Designing a minibinder against an Aphanomyces histidine phosphatase family protein

The target was a histidine phosphatase family protein from Aphanomyces, possibly a single domain of it: MVEVWLIRHGVTAWNVDRRWQGHSDIPLNKEGRQQAANVAAHMLRVHATTPFDVLLSRCIVMNDLSRARGTAESVGKMLSLPVELDARFREEHYGLLEGHTTDEIMNCPILAAVHQARSEGPLAPNDPGESRQEGLDRAALALQFIAETFRHAKRIAVFTHGGFILNCFRHLGGYPAAYPVVKENKCPKIANTSISILKVESANDSHVWTAEQWGSTPHRQSRE

The starting design was an 88-residue minibinder: MKRYNVNDDFNYDVEIEVEDSDGNEVELELDEDGELYTVDGSTAPAKYIEYLLPKVDPNDPSLDGEEFIFYMPDPDDYYRIRLRFRRR

In silico complex, binder last:
Amino acid sequence: MVEVWLIRHGVTAWNVDRRWQGHSDIPLNKEGRQQAANVAAHMLRVHATTPFDVLLSRCIVMNDLSRARGTAESVGKMLSLPVELDARFREEHYGLLEGHTTDEIMNCPILAAVHQARSEGPLAPNDPGESRQEGLDRAALALQFIAETFRHAKRIAVFTHGGFILNCFRHLGGYPAAYPVVKENKCPKIANTSISILKVESANDSHVWTAEQWGSTPHRQSRE
Amino acid sequence: MKRYNVNDDFNYDVEIEVEDSDGNEVELELDEDGELYTVDGSTAPAKYIEYLLPKVDPNDPSLDGEEFIFYMPDPDDYYRIRLRFRRR
């Protein structure tokens, strides 16, 4: 059995402004750097008792100042562990929507059509982004990659993004990518630096995932 | 949940509830022209509902009392939109 921690990066200016970030490289703000330090201290305490074997983050992109990488590097420094970079764990690529608020998108007919095309497909010809389904499929493949590649590890941490973590939730719950009609009112809040914990048991080519928690913040604000 | 007459040709009023991911209500009203708007000044939830409503068949006799829950994506988060149809 492998325990998998999914950790959302710390706060950026575009989180504060509610702008679609995707593959745009917006660094952690001051609050986000403090959050990264706080999660690092929490993980150091866990590491001292039951160690982390692998730290993963999104792949390095040229000229990249990564909000997820910055969070992961704070943890890796404190635990004296290397951070491995992997593109499978990057945020959804929001393409032409990046840099806009949802209000701006929904009030602009061109951007609203781009937003709709991401949900229903196919993407506009000049949109470099991912469809909602492509993002969901990538998250499913990323979980399979973990189960296959790290089946001998005990605990792995993945520093990633809110959209990616929600796609893991959707995949494991069997929810559709677009217009998710969820009869149970249980879509989790994935706050900045929240911790989601999954477990995977593998037998041959079969992988059975269970979620222990989504979006927990045991290291935040309740002690300040 | 407030009830709205969002289309005169629709045989149903629509009860609408919008919550942010923290569970806080996002209050909606109708303007002078009968269009939905968000009281806090944001526009996206109302526009998204306007986008969703045409996807429902207004003549479906089984709509009465049916509830739909949609999750409108917002950067790294969501709004929960609950729609319930009530026969006029």

Every structure and change in binding described here was predicted by computation, not observed in an experiment.

We began with Y48->I + P75->L in the binder, a pair predicted to strongly disfavor binding. In the starting design, helix residue Y48 had rested against the target's Y179, and loop residue P75 against the target's R18, R19 and W20. The variant could not be placed reliably on the target, so there were no new contacts to examine and neither mutation could be singled out. The starting design remained the current lead.

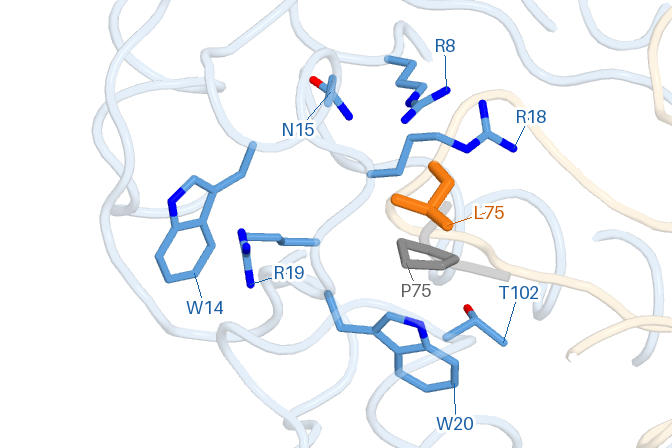
P75->L near the target's R18, R19 and W20, with the old side chain in gray, the new one in orange and target residues in blue. In every panel, a dashed line is a polar contact in that particular model; the text follows the consensus of the predictions, so the two can differ.

Given D74->S + Y79->Q, the next variant was expected to bind about as well as the current lead. Both positions lay on binder strands. D74 had made a salt bridge to the target's R18 and a hydrogen bond to its T102, whereas serine leaned on its W20. Y79 had also hydrogen bonded to R18, but glutamine found no lasting partner. The binder shifted and its D76 gained contacts with the target's W20 and Q21, which may have offset the losses. We kept neither mutation.

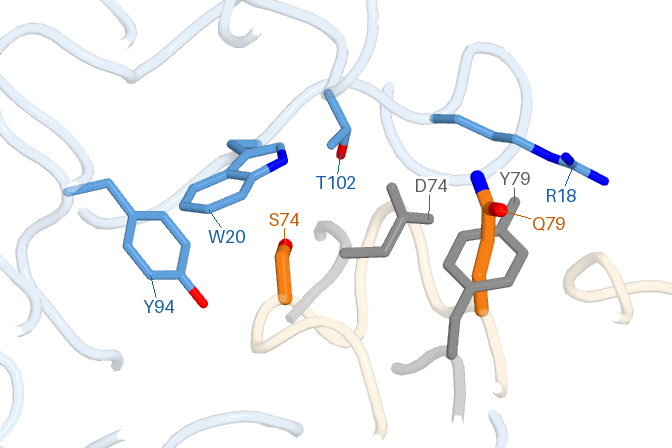
D74->S + Y79->Q with the target's R18, W20, Y94 and T102.

After K47->P + R80->K, the modelled interface was plausibly far less stable. The binder's K47 had lain against the target's M106, while strand residue R80 had no regular partner. No dependable complex emerged. Proline lacks a backbone amide hydrogen and may have distorted the helix at position 47, although this step did not separate the two mutations.

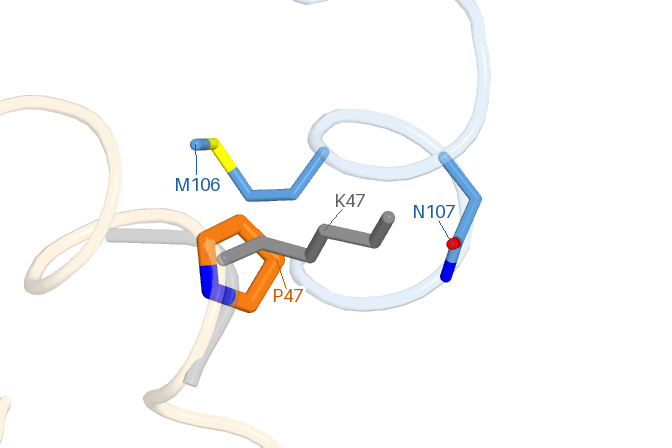
K47->P, laid onto the earlier design's pose, beside the target's M106 and N107.

Y51->R + P75->A was predicted to strongly favor binding. On the binder's helix, Y51 had touched the target's Q116 and Y179 and hydrogen bonded to its E120 and Y179. Arginine instead lay against the target's A112 and hydrogen bonded to Q116. In the loop, alanine kept only the W20 contact of the former proline. The binder's S42 and T43 also gained hydrogen bonds to the target's D103. A long, flexible hydrogen bond donor and a smaller loop residue may have let the binder settle better, but the credit belonged to the pair. This variant became the current lead, and both mutations were carried forward.

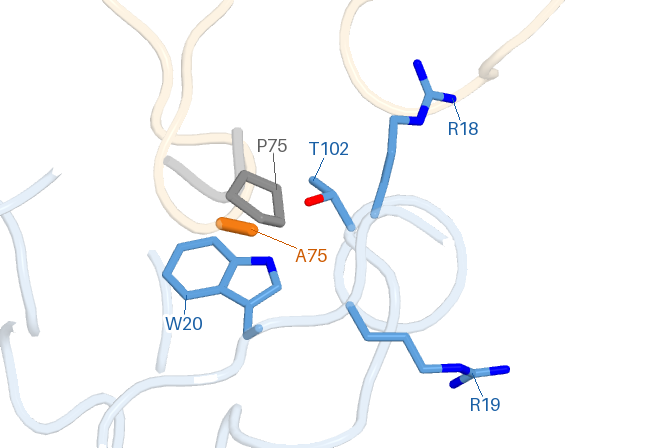
P75->A with the target's R18, R19, W20 and T102.

With P73->L, the binder was expected to fall short of the current lead in binding. This strand proline had touched the target's W20 and H115, with a backbone hydrogen bond to H115. Leucine kept W20 and reached the target's R132 but lost H115, and the hydrogen bond from the binder's R51 to the target's Q116 disappeared. The rigid ring probably helped hold the backbone in position, so we retained it.

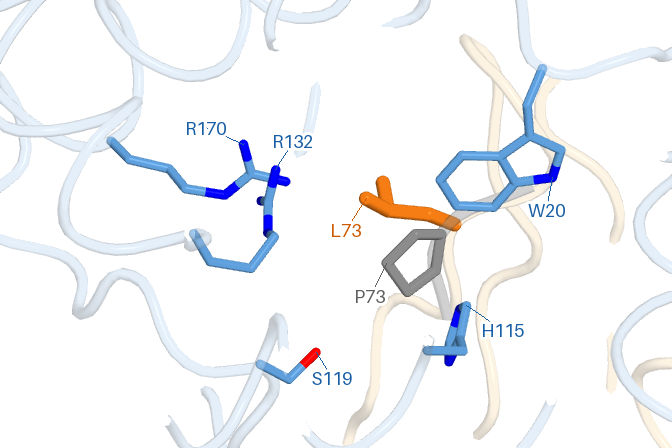
P73->L among the target's W20, H115 and R132.

The step to E67->A left a modelled interface that was plausibly less stable. On the binder's strand, glutamate had only grazed the target's V182, and alanine did little more with V181 and V182. Yet the binder moved, losing hydrogen bonds from its S21 and S42 to the target's K189 and D103, respectively. The local contacts did not explain the decline.

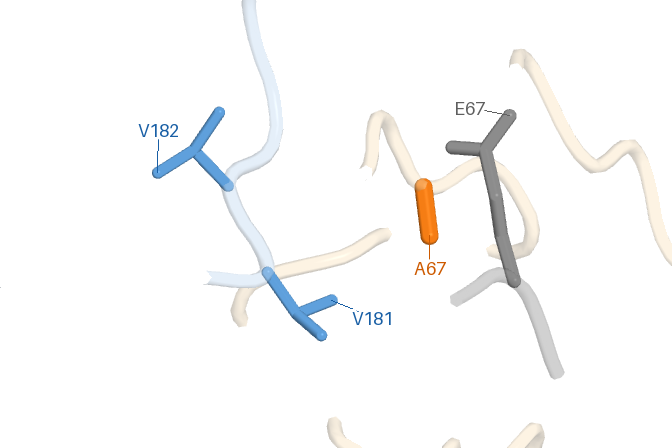
E67->A beside the target's V181 and V182.

K47->M + E67->K was predicted to disfavor binding. Methionine preserved the contact with the target's M106 and added N107, while lysine at 67 still only brushed its V182. Elsewhere, the binder's Y48 lost the target's M106, and its T43 and R51 each lost a hydrogen bond. Since position 67 had already proved sensitive, methionine could not be judged on its own.

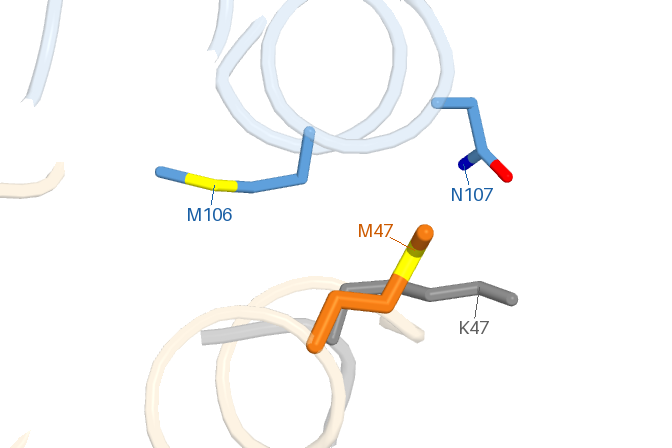
K47->M beside the target's M106 and N107.

Given K55->H + F70->L, predicted binding fell far short of the current lead. Helix residue K55 had formed a salt bridge with the target's E120, and strand residue F70 had rested on the target's Y179. The variant had no trustworthy placement. Histidine is shorter than lysine and mostly uncharged, and leucine lacks an aromatic face, so either change could have contributed.

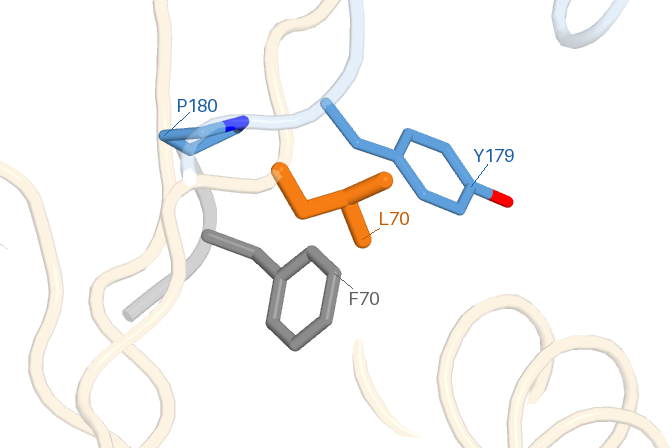
F70->L, laid onto the earlier design's pose, near the target's Y179 and P180.

With A44->E + Y78->W, the computed interface was plausibly much less stable. In the binder's helix, A44 had fitted against the target's T102 and M106, its backbone hydrogen bonded to D103. Glutamate gained a salt bridge to the target's R18 but brought a negative charge close to D103. On the strand, tryptophan still covered the target's C187 and P188, but kept only the second of tyrosine's hydrogen bonds to their backbones. Charge repulsion and the missing bond were both reasonable suspects.

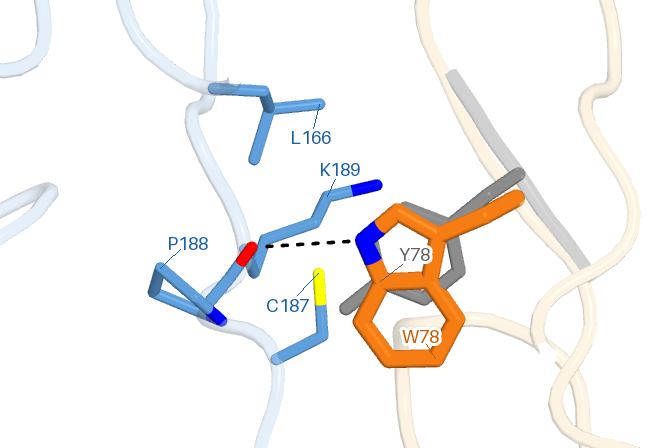
Y78->W with the target's C187, P188 and K189.

E67->M + A75->M was predicted to work against binding. Methionine at 67 made fuller contact with the target's V182, but methionine at 75 gave up the target's W20 and found no steady replacement. The binder shifted, and its P73 lost hold of the target's H115. The larger loop residue may have fitted poorly, though the change at 67 could also have been responsible.

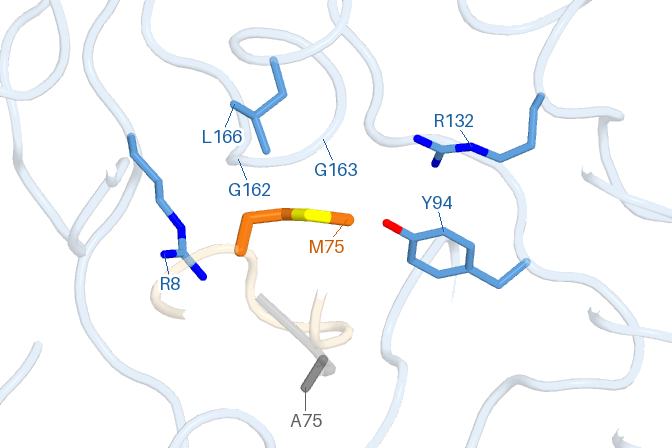
A75->M, with the old binder laid onto the new pose, near the target's Y94, R132 and L166.

Carrying D74->W + D76->N, the next variant was expected to bind far less well than the current lead. Tryptophan gave up the hydrogen bond from D74 to the target's T102 and scarcely reached its W20. In the binder's loop, D76 had formed a salt bridge with the target's R8 and a hydrogen bond with its N15, despite lying near its acidic E91. Asparagine removed that repulsion but retained only a hydrogen bond to R8. Serine had been tolerated at 74 in an earlier pair, so the likelier problems were tryptophan's bulk, the lost charge at 76, or both.

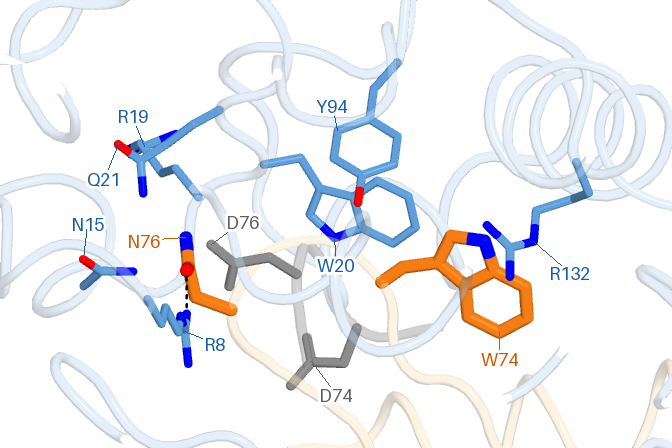
D74->W + D76->N with the target's R8, N15 and W20.

After A75->R alone, the modelled interface was plausibly less stable. Arginine left the target's W20 and formed a salt bridge with its D103, while crowding the positively charged R18. The binder shifted, and its T43 and A44 lost their hydrogen bonds to D103. The new salt bridge apparently did not repay those losses. Together with the leucine and methionine variants, this suggested that position 75 suited a small residue.

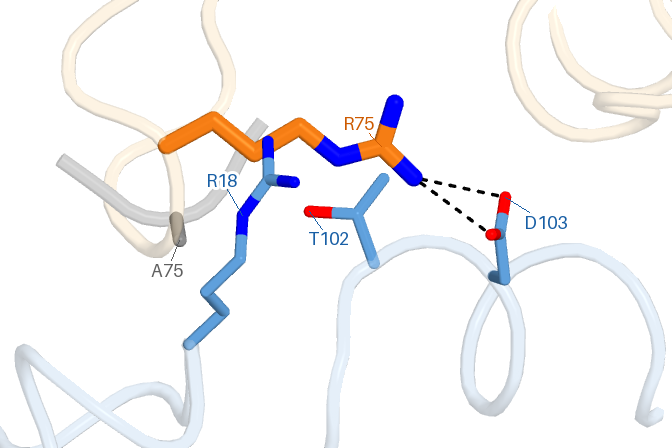
A75->R, with the old binder laid onto the new pose, beside the target's R18, T102 and D103.

The mutation F70->I was predicted to weigh heavily against binding. Where phenylalanine had lain on the target's Y179, isoleucine only skimmed its P180. The binder moved and gained a salt bridge between its E66 and the target's K183, but lost contacts with the target's D103, M106 and K189. Hydrophobicity alone seemed insufficient at 70, and the ring's shape and reach probably mattered, as they may have in the earlier leucine variant.

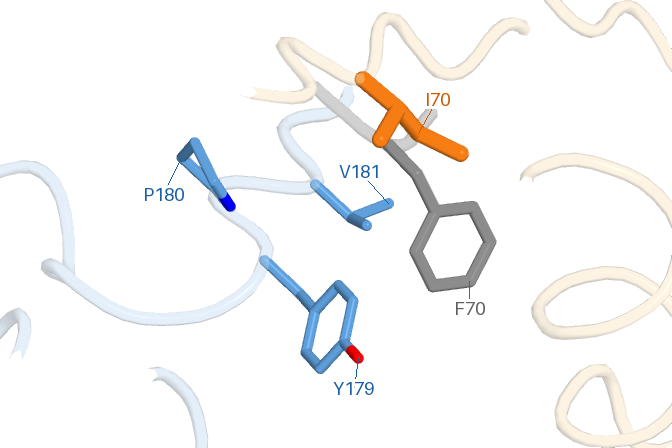
F70->I with the target's Y179, P180 and V181.

Given Y48->K, the variant was expected to trail the current lead in binding. In the lead, this helix tyrosine lay against the target's M106 and H115. Lysine kept just a glancing contact with M106, and the binder's S42 and T43 lost hydrogen bonds to the target's D103. A narrow, charged chain was probably a poor substitute for a broad ring.

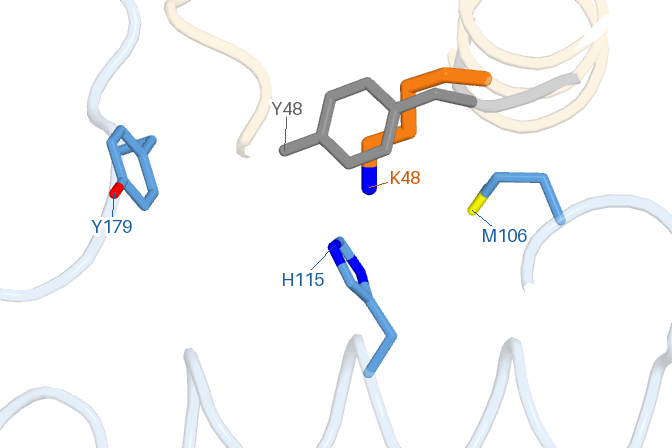
Y48->K with the target's M106, H115 and Y179.

Following A44->G, the computed interface was plausibly less stable. Glycine preserved the backbone hydrogen bond to the target's D103 but had no methyl group to set against its T102 and M106. The binder's S42, T43 and R51 lost hydrogen bonds too. Glycine may also have loosened the helix. With the glutamate variant in mind, position 44 appeared to want a small, uncharged side chain.

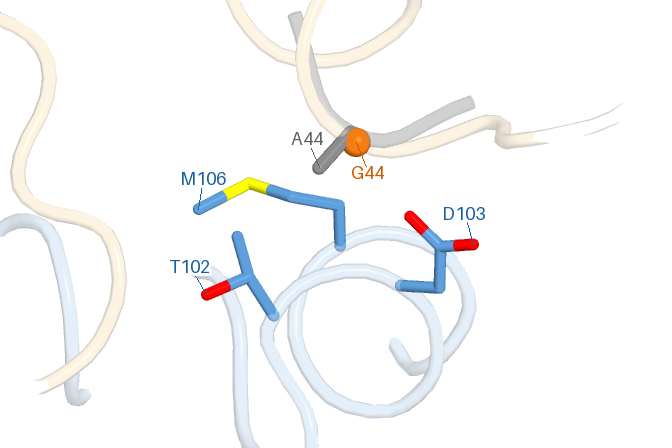
A44->G with the target's T102, D103 and M106.

T43->S, in the loop just before the binder's helix, was predicted to favor binding. Serine kept the backbone hydrogen bond to the target's D103 and the hydrogen bond to its N107, while giving up threonine's additional bond to D103. The binder's K47 gained contact with N107, and its D22 switched salt bridge partners from the target's K189 to R18. Removing a methyl group may have eased the fit, though this mix of gains and losses offered no clear explanation. The variant became the current lead, with S43 joining R51 and A75.

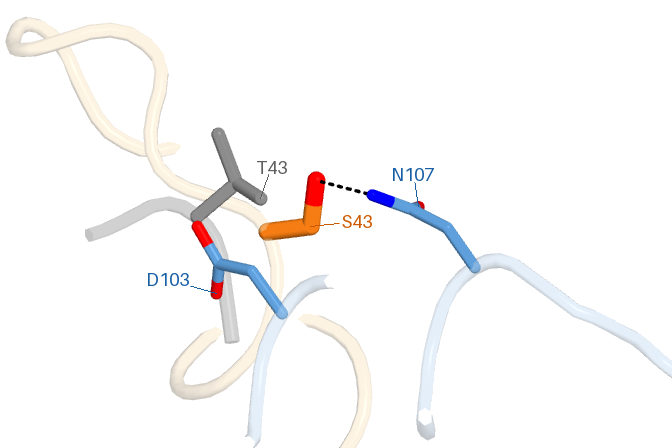
T43->S beside the target's D103 and N107.

With Y48->S, binding was expected to fall well below that of the current lead. The tyrosine now touched the target's T102, M106 and H115 and hydrogen bonded to H115. Serine maintained none of these contacts, and the binder's R51 lost M106 as well. A hydroxyl group seemed of little use without the ring that carried it to the target.

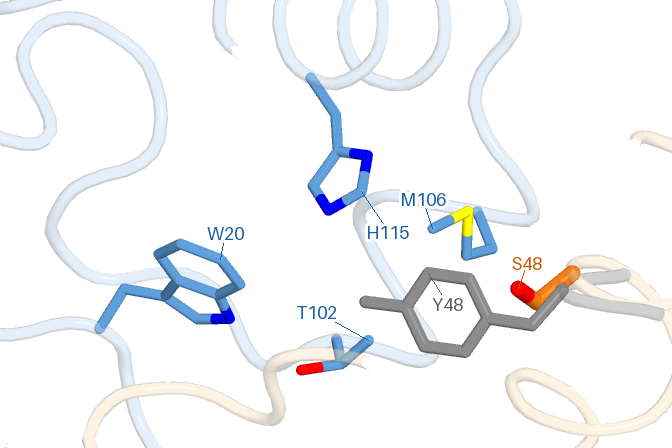
Y48->S with the target's T102, M106 and H115.

After Y48->L + I69->L, the modelled interface was plausibly far less stable. Leucine at 48 retained only the target's M106. Strand residue I69 had formed a backbone hydrogen bond with the target's V182, whereas leucine touched its C187 in a shifted complex. The smaller footprint at 48 matched the other replacements there, but disturbed strand pairing may have contributed too. We kept neither mutation.

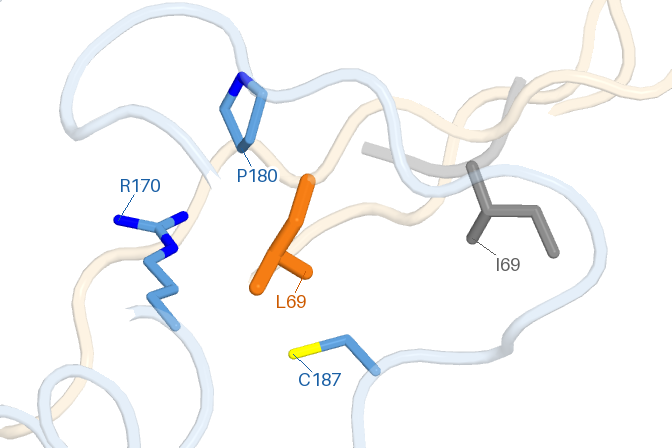
I69->L, with the old binder laid onto the new pose, near the target's P180 and C187.

The best design overall therefore carried T43->S + Y51->R + P75->A. It was predicted to bind far better than the starting design, with a confidently modelled interface: MKRYNVNDDFNYDVEIEVEDSDGNEVELELDEDGELYTVDGSSAPAKYIERLLPKVDPNDPSLDGEEFIFYMPDADDYYRIRLRFRRR

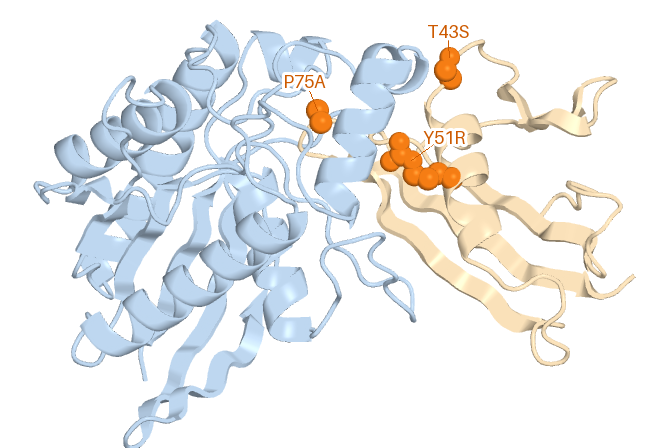
The final complex, with the target in pale blue, the binder in pale orange and the side chains that differ from the start as orange spheres.

So what did this target want from a binder? Along the binder's helix, the predictions favored serine at 43 and alanine at 44 beside the target's D103, and tyrosine at 48 across the target's T102, M106 and H115. Arginine at 51, tested only together with alanine at 75, reached the target's A112, H115 and Q116. Lysine at 55 paired with the target's E120, though its value was never isolated.

Along the binder's strands and the loop between them, the predictions favored phenylalanine at 70, flanked by I69 and Y71, whose backbones bonded to the target's V182 and P180. They favored compact residues against the target's W20, with proline at 73 and alanine at 75. On the evidence of paired mutations, they also supported keeping aspartate at 76 for the target's R8, tyrosine at 78 for its C187 and P188, and lysine at 47 beside its M106.

The predictions argued against removing the aromatic rings at 48 and 70, placing long side chains at 75, or replacing E67 despite its sparse contacts. Glycine at 44 was also disfavored, as were pairs containing an acid at 44 or a proline at 47. Above all, they favored preserving the fit of the whole interface, since a new salt bridge repeatedly failed to make up for the packing and hydrogen bonds lost with it.